The target was hypoxanthine phosphoribosyltransferase from Bacteroidota: MQPHRLRLLFSKDQIEAAVGMLADQLNQRFAEKDPLFLVVMNGAYMFATDLLKQFIHPCTLAFIDVKSYSGTTRFVLDADSSRIPDLTNRHVVILEDIVDSGTTMAWLKKETAGCGAASVTSAALLNKLVPHEADADLYGLDVEDLFVVGYGLDLDGRYRNLPQIFELLQD

The starting binder was this nanobody, numbered sequentially rather than by an antibody scheme: QVQLAESGGGLVQPGGSLRLSCSASGGISNFFQMGWYRQAPGKQRELVASIISYRRPVTNYADSVKGRFTISRDNVEKRVYLEMNNLKPEDTAVYYCNAGDIAKSYWGQGTQVTVSS

The two are predicted to dock like this:
């Protein structure tokens, strides 16, 4: 048995500041656009909740369950695309917890644009400082190439409910 | 393009103090996120202290430096500081300034801090 040790990376107050800043940007950009927020589950659930409580304009929400395999990207996304609402002429805002490789972000940008969206904007709480296949348009916090858990981010479903973001230490 | 420059590193005795300073060149004066990281030989770079500026500054510190180090930001001078007190041999590392705007992240070249008798 190996107990996990956690090192704090972002406190609750720092996360709150980052989410608030992102909400201000989105309120400013989408005041009269009636955006559709597309939340990438499960990892983004806390981020999206805290952010959208601060979005003050009319909007709609949709949730997409995204599963990808390392580098292969199969039609798990296609199976889940049947849950995507009609995006025709919508201003789509993708919400993701972290951009790591950028593979999920790349696919989502392409899929939503291919569905006739009027615009596609993306926001991620965390920017992992590694090369990305695709970037979000907005980032809350930069993080080193570490295994992170908390605030929706998990290891095998664990730690997702923690109110802060930690590095998972594997000694 | 934005460039970050660290200064204030050097050799100091255990128990001593240093003040690191980081300046930014270019036109961006409103960094949301700034911080200090350090890397000792053979180790991964680790967060030392960070400051996030949204309405009020919110700081965070590594456990190993709490109570000894203080991060601060001067928006007029466009500098971030790390006041390091009661320095220990384990604080020996290259210290890097980091700054981020909403779209990009920037790193300095690093300054050596050596704590040795």

Every structure and binding change I describe was predicted by computer, and none was measured.

## Variant 1

My guess from the prediction was that Ile52 to His with Tyr54 to Phe, both in the binder's CDR2, greatly weakened binding. Ile52 had rested against the target's Gln14 and Leu141. Tyr54 had covered the target's helix at Ala17, Gly20, Met21 and Asp24, hydrogen bonding to Asp24 and the Gly20 backbone. Phenylalanine lacks the hydroxyl and histidine is more polar than isoleucine, so either might explain why no reliable placement emerged. The starting design remained the incumbent.

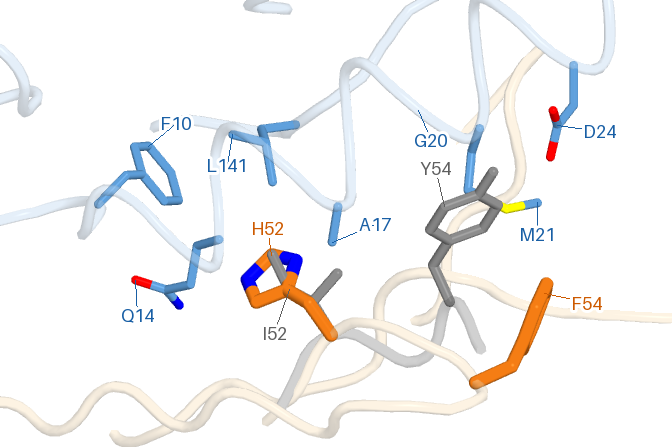
Ile52 to His and Tyr54 to Phe near Gln14, Met21, Asp24 and Leu141, with old side chains gray, new ones orange and target residues blue. Dashes in these pictures mark polar contacts in a single prediction; the text goes by what most predictions agree on, which may be fewer bonds.

## Variant 2

If Ile52 to Asn and Val58 to Leu were made, modelled binding would probably be badly compromised. In CDR2, Val58 had sat against the target's Asp13 and Gln14. The variant had no dependable docking, so I could only infer that polar asparagine suited the target's Leu141 poorly, or that the longer leucine crowded the helix.

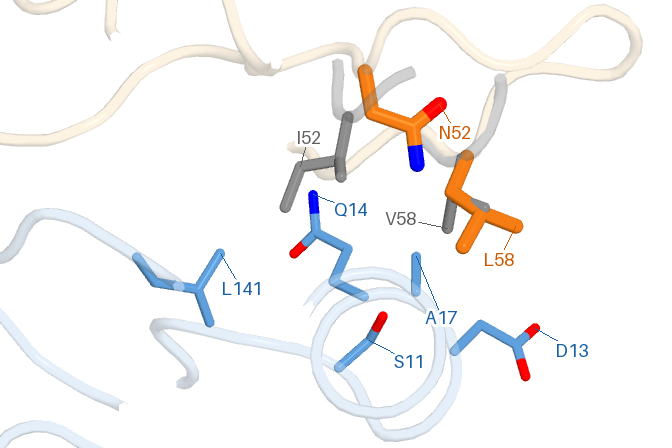
Ile52 to Asn and Val58 to Leu, overlaid on the earlier pose near the target's Asp13, Gln14 and Leu141.

## Variant 3

As a variant of the incumbent, Arg55 to Asp was a far weaker predicted binder. This CDR2 arginine had only grazed the target's Asp24, yet the edit left the binder's position uncertain. Bringing one negative charge near another was a plausible cause.

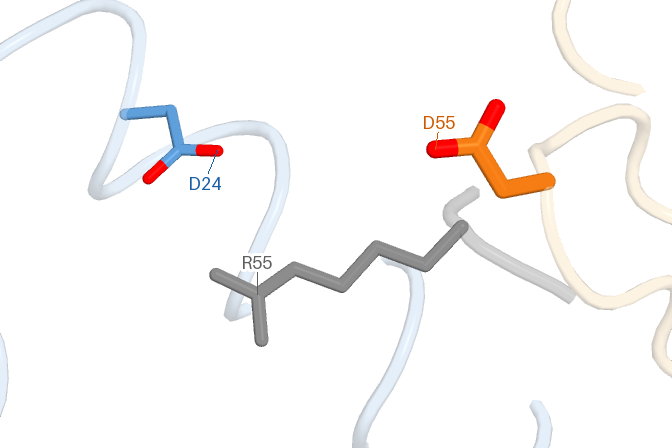
Arg55 to Asp, overlaid on the earlier pose beside the target's Asp24.

## Variant 4

Tyr54 to Trp with Ser105 to Tyr, I guessed from the modelling, sharply weakened binding. Ser105, in CDR3, had hydrogen bonded to the target's Asp142. Both edits added bulk at established contacts, and tryptophan also gave up the tyrosine hydroxyl. No convincing complex formed, and I could not separate their effects.

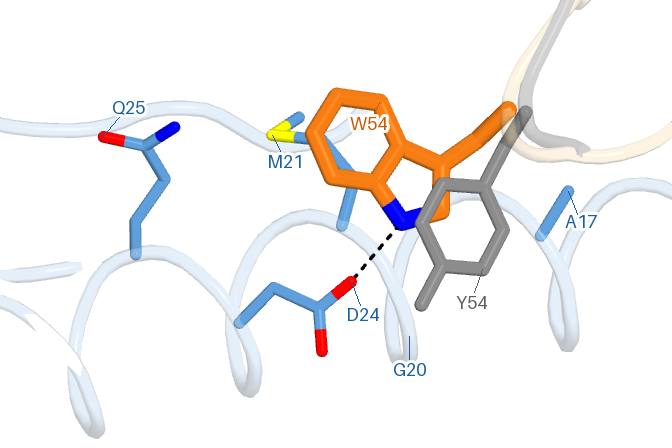
Tyr54 to Trp beside the target's Ala17, Gly20, Met21, Asp24 and Gln25.

## Variant 5

Had Tyr54 to Thr and Ser105 to Tyr been made, binding was expected to suffer severely. Threonine kept a hydroxyl but was probably too short to cover the helix and reach the target's Asp24. The complex was again unresolved, although the tyrosine at 105, shared with the previous variant, could have accounted for both results.

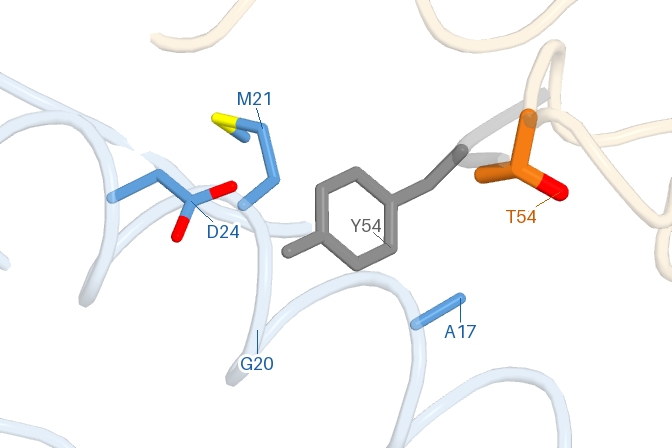
Tyr54 to Thr, overlaid on the earlier pose near the target's Ala17, Gly20, Met21 and Asp24.

## Variant 6

With Phe32 to Met, the incumbent became a much weaker predicted binder. This CDR1 ring had lain on a nonpolar patch of the target's helix, formed by Ala17, Ala18 and Met21. Methionine is also hydrophobic, yet this edit alone cost the binder its settled position. I inferred that the patch favored a broad, rigid ring over a flexible chain.

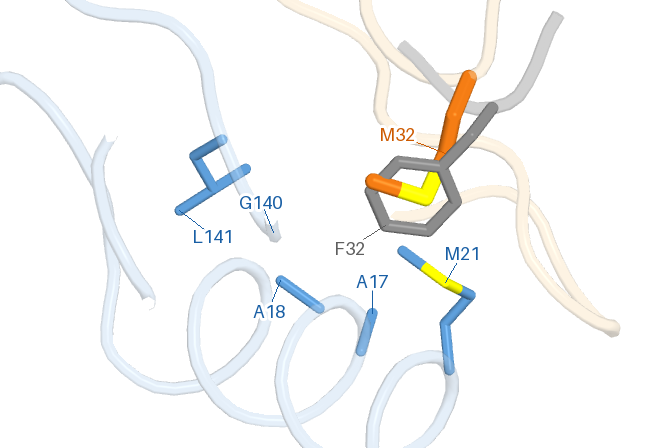
Phe32 to Met near the target's Ala17, Ala18, Met21 and Leu141.

## Variant 7

My reading of the prediction was that Val58 to Asp with Ala103 to Lys greatly weakened binding. The first edit replaced a nonpolar contact with an acid beside the target's Asp13, where repulsion seemed likely. The second put a long, charged chain in CDR3, where alanine had just brushed the target's Tyr139. Without a trustworthy structure, either could have been responsible.

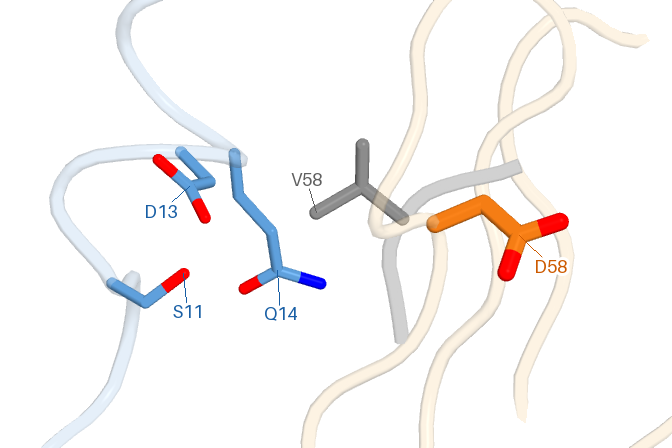
Val58 to Asp, overlaid on the earlier pose near the target's Ser11, Asp13 and Gln14.

## Variant 8

If Tyr54 to Met and Thr59 to Glu were made, computed binding would probably fall steeply. Methionine offered neither the ring nor the hydroxyl of tyrosine. Thr59, in CDR2, had made only glancing contact with the target's Gln14, but glutamate added negative charge facing an already acidic target. This variant could not be placed reliably either.

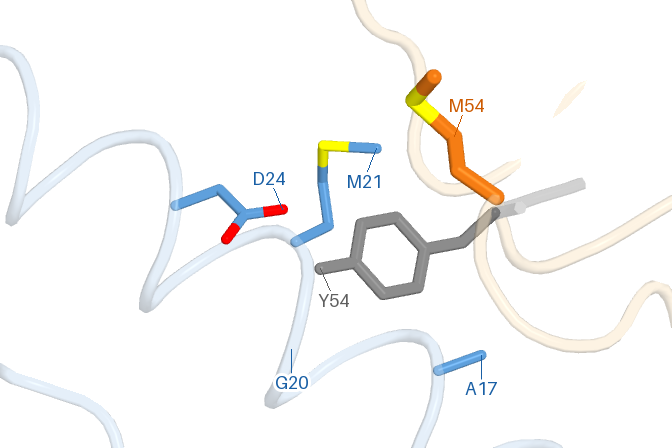
Tyr54 to Met near the target's Ala17, Gly20, Met21 and Asp24.

## Variant 9

The variant carrying Thr59 to Ser and Ser105 to Ala was a weaker predicted binder than the incumbent. Its docking was uncertain. Alanine could not supply the serine's side-chain hydrogen bond to the target's Asp142, which seemed a likelier cause than trimming the peripheral Thr59, though neither edit was tried alone.

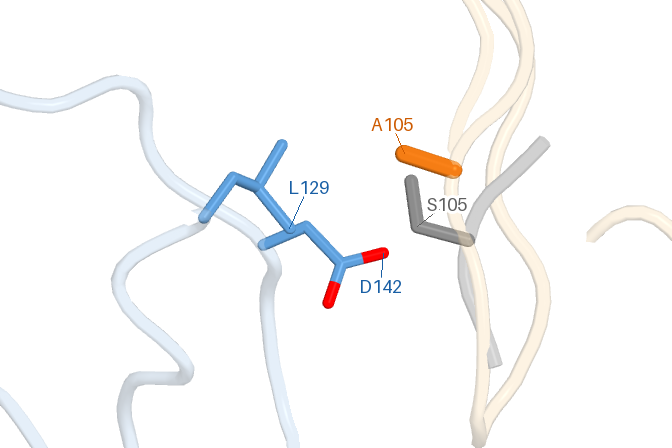
Ser105 to Ala beside the target's Leu129 and Asp142.

## Variant 10

My guess from the model was that Ala103 to Gly strengthened binding. Where alanine had skimmed the target's Tyr139, glycine made a backbone hydrogen bond to Asp142, perhaps because it let CDR3 bend more freely. The binder's Ile52 and Asn60 gained contacts with the target's Phe10 and Leu8, respectively, and the Val58 backbone bonded to Gln14. In exchange, the binder's Tyr37 left Glu144, and Tyr54 lost Ala17 and its bond to Gly20. This became the incumbent.

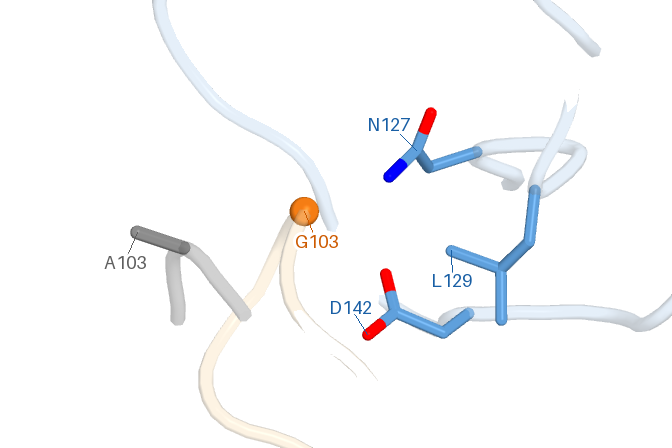
Ala103 to Gly near the target's Asn127, Leu129 and Asp142, with the old binder overlaid on the new pose.

## Variant 11

Were Pro57 to Ile made, predicted binding would probably be compromised. Neither residue at this CDR2 position touched the target steadily, but the binder shifted. Its Phe32, Tyr37 and Tyr54 picked up contacts, while Gln33 lost its hold on the target's Asp142 and Ser50 its hydrogen bond to Gln14. Proline may have braced the loop, but the contacts alone did not explain the outcome.

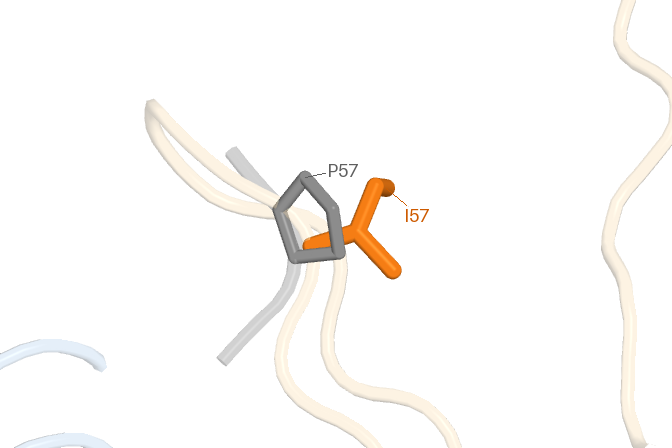
Pro57 to Ile, with no target residue close enough to draw.

## Variant 12

As a variant of the incumbent, Phe32 to Asn with Ile52 to Gly was a far weaker binder in the prediction. Phe32 had been touching the target's Ala18, Met21 and Leu141, and Ile52 its Phe10, Gln14 and Leu141. Together the edits stripped hydrophobic bulk from around Leu141, plausibly explaining why no stable arrangement was found.

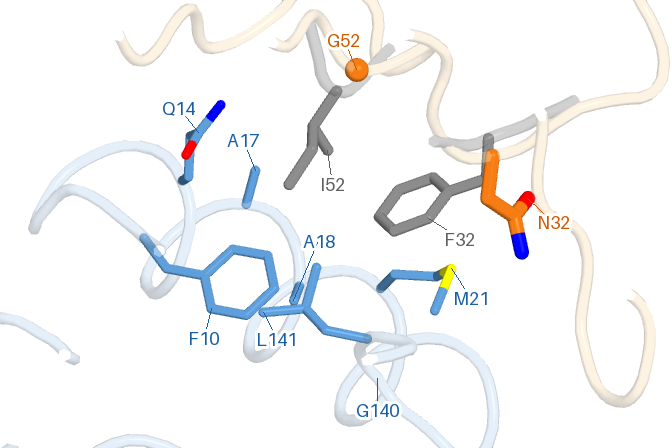
Phe32 to Asn and Ile52 to Gly, overlaid on the earlier pose near the target's Phe10, Ala18, Met21 and Leu141.

## Variant 13

Arg56 to Lys with Gly100 to Asn, I guessed from the prediction, greatly strengthened binding. In CDR3, Gly100 had scarcely reached the target's Asp142. Asparagine lay against Tyr139 and hydrogen bonded to Asp142 and the Gly140 backbone, its amide well suited to an exposed strand. Position 56, in CDR2, had no steady contact before or after, so asparagine seemed the likelier contributor, though it was never isolated.

The binder shifted, gaining contacts from Phe32 to the target's Ala17 and from Tyr37 to Leu129 and Glu144. Its Gln33 and Ser50 lost the same bonds as in variant 11, suggesting those were dispensable. Both edits joined Gly103 in the new incumbent.

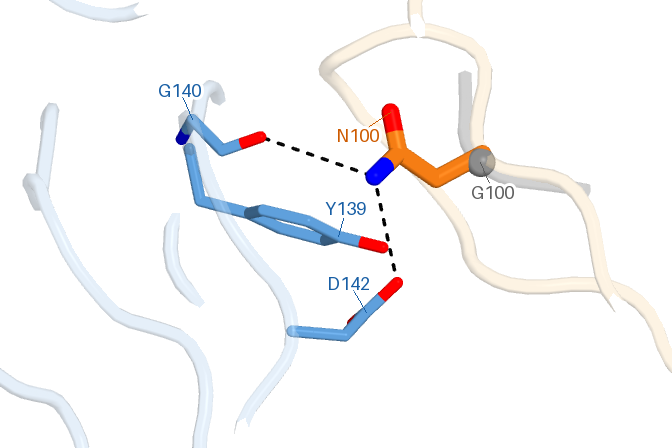
Gly100 to Asn beside the target's Tyr139, Gly140 and Asp142, with the old binder overlaid on the new pose.

## Variant 14

If Gly103 to Pro were made, modelled binding would probably be severely compromised. Glycine now lightly touched the target's Ala136, Asp137 and Tyr139. Proline pressed against Asp137, and the binder's Asn100 gained a hydrogen bond to Tyr139. However, Asn100 lost its bond to the Gly140 backbone, and the binder's Ile102 and Ser105 lost their backbone bonds to Tyr139. I inferred that the rigid ring pulled CDR3 out of line with the strand.

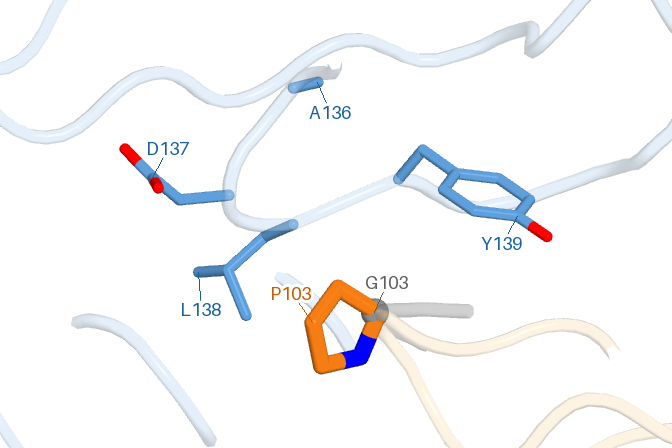
Gly103 to Pro near the target's Ala136, Asp137, Leu138 and Tyr139.

## Variant 15

With Phe32 to Leu and Tyr54 to Asn, the incumbent became a much weaker predicted binder. Both rings had lain on the target's Ala17 and Met21, and Tyr54 had again bonded to Gly20 and Asp24. Leucine kept hydrophobicity and asparagine could hydrogen bond, but neither offered a ring's flat surface, perhaps explaining the uncertain docking.

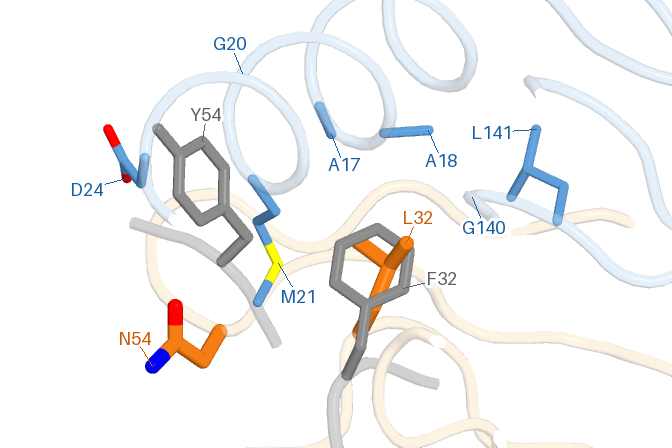
Phe32 to Leu and Tyr54 to Asn near the target's Ala17, Ala18, Met21 and Asp24.

## Variant 16

My guess from the computation was that Phe32 to Leu with Tyr54 to Ser also weakened binding greatly. Serine's hydroxyl probably sat too close to the binder's backbone to replace tyrosine's bonds to the target's Gly20 and Asp24. No credible complex emerged, though the shared leucine might alone have been enough.

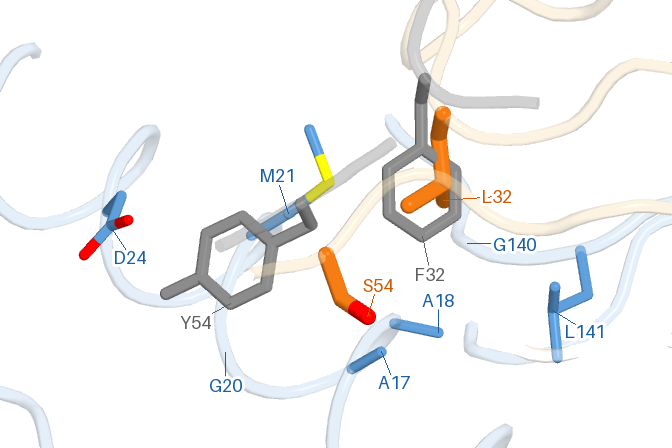
Phe32 to Leu and Tyr54 to Ser near the target's Ala17, Gly20, Met21 and Asp24.

## Variant 17

Had Ile102 to Met and Lys104 to Trp been made in CDR3, binding was expected to be far poorer. Ile102 had nestled against the target's Met21 and Leu138 while pairing backbones with Tyr139. Methionine touched Met21 and Tyr139 but lost Leu138 and the pairing, and the binder's Asn100 lost its bond to Gly140. Lys104 had grazed Tyr139, whereas tryptophan found no steady contact. Either edit could have displaced the loop.

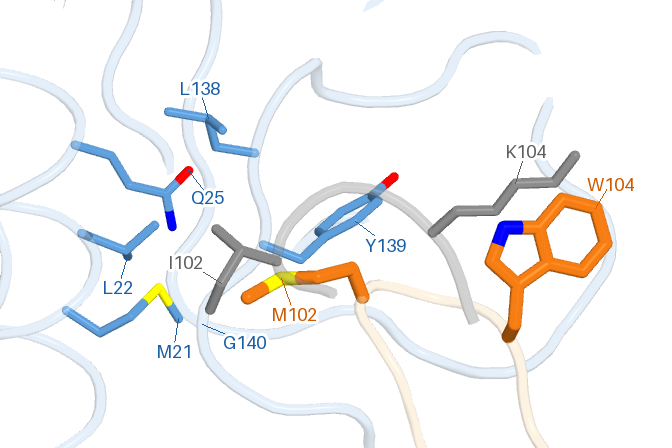
Ile102 to Met and Lys104 to Trp near the target's Met21, Leu138, Tyr139 and Gly140.

## What the predictions favored

The best design was variant 13, carrying Arg56 to Lys, Gly100 to Asn and Ala103 to Gly. It had a confidently modelled interface and far stronger predicted binding than the start: QVQLAESGGGLVQPGGSLRLSCSASGGISNFFQMGWYRQAPGKQRELVASIISYRKPVTNYADSVKGRFTISRDNVEKRVYLEMNNLKPEDTAVYYCNANDIGKSYWGQGTQVTVSS

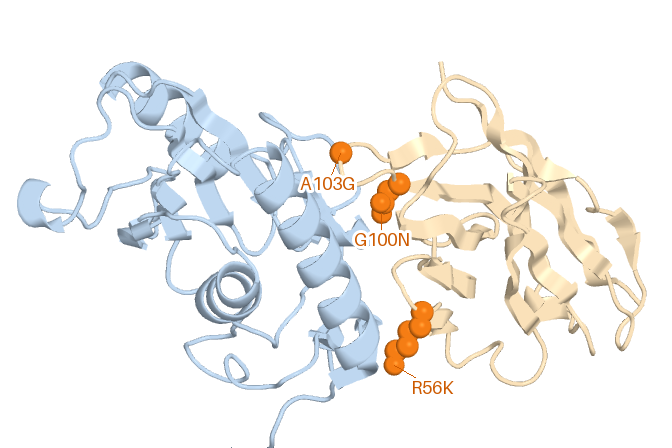
The final complex, with the target pale blue, the binder pale orange and side chains differing from the start as orange spheres.

Along the target's helix, the predictions favored phenylalanine at binder position 32 over Ala17, Ala18 and Met21, and tyrosine at 54 reaching Gly20 and Asp24. Branched nonpolar residues at 52 and 58 sat against Gln14. Of these positions, only 32 was edited alone.

Along the target's strand, they favored a CDR3 rich in hydrogen bonds: an amide at 100 for Gly140 and Asp142, isoleucine at 102 pairing with Tyr139, glycine at 103 and a small hydroxyl at 105 for Asp142. The framework's Tyr37 and Trp107 covered the target's Leu129, and Arg45 formed a salt bridge with Glu144, though none was varied.

The predictions argued against losing the aromatic rings, placing acids near the target's Asp13 or Asp24, replacing the binder's Pro57 with isoleucine, and stiffening or crowding CDR3 where it met the strand.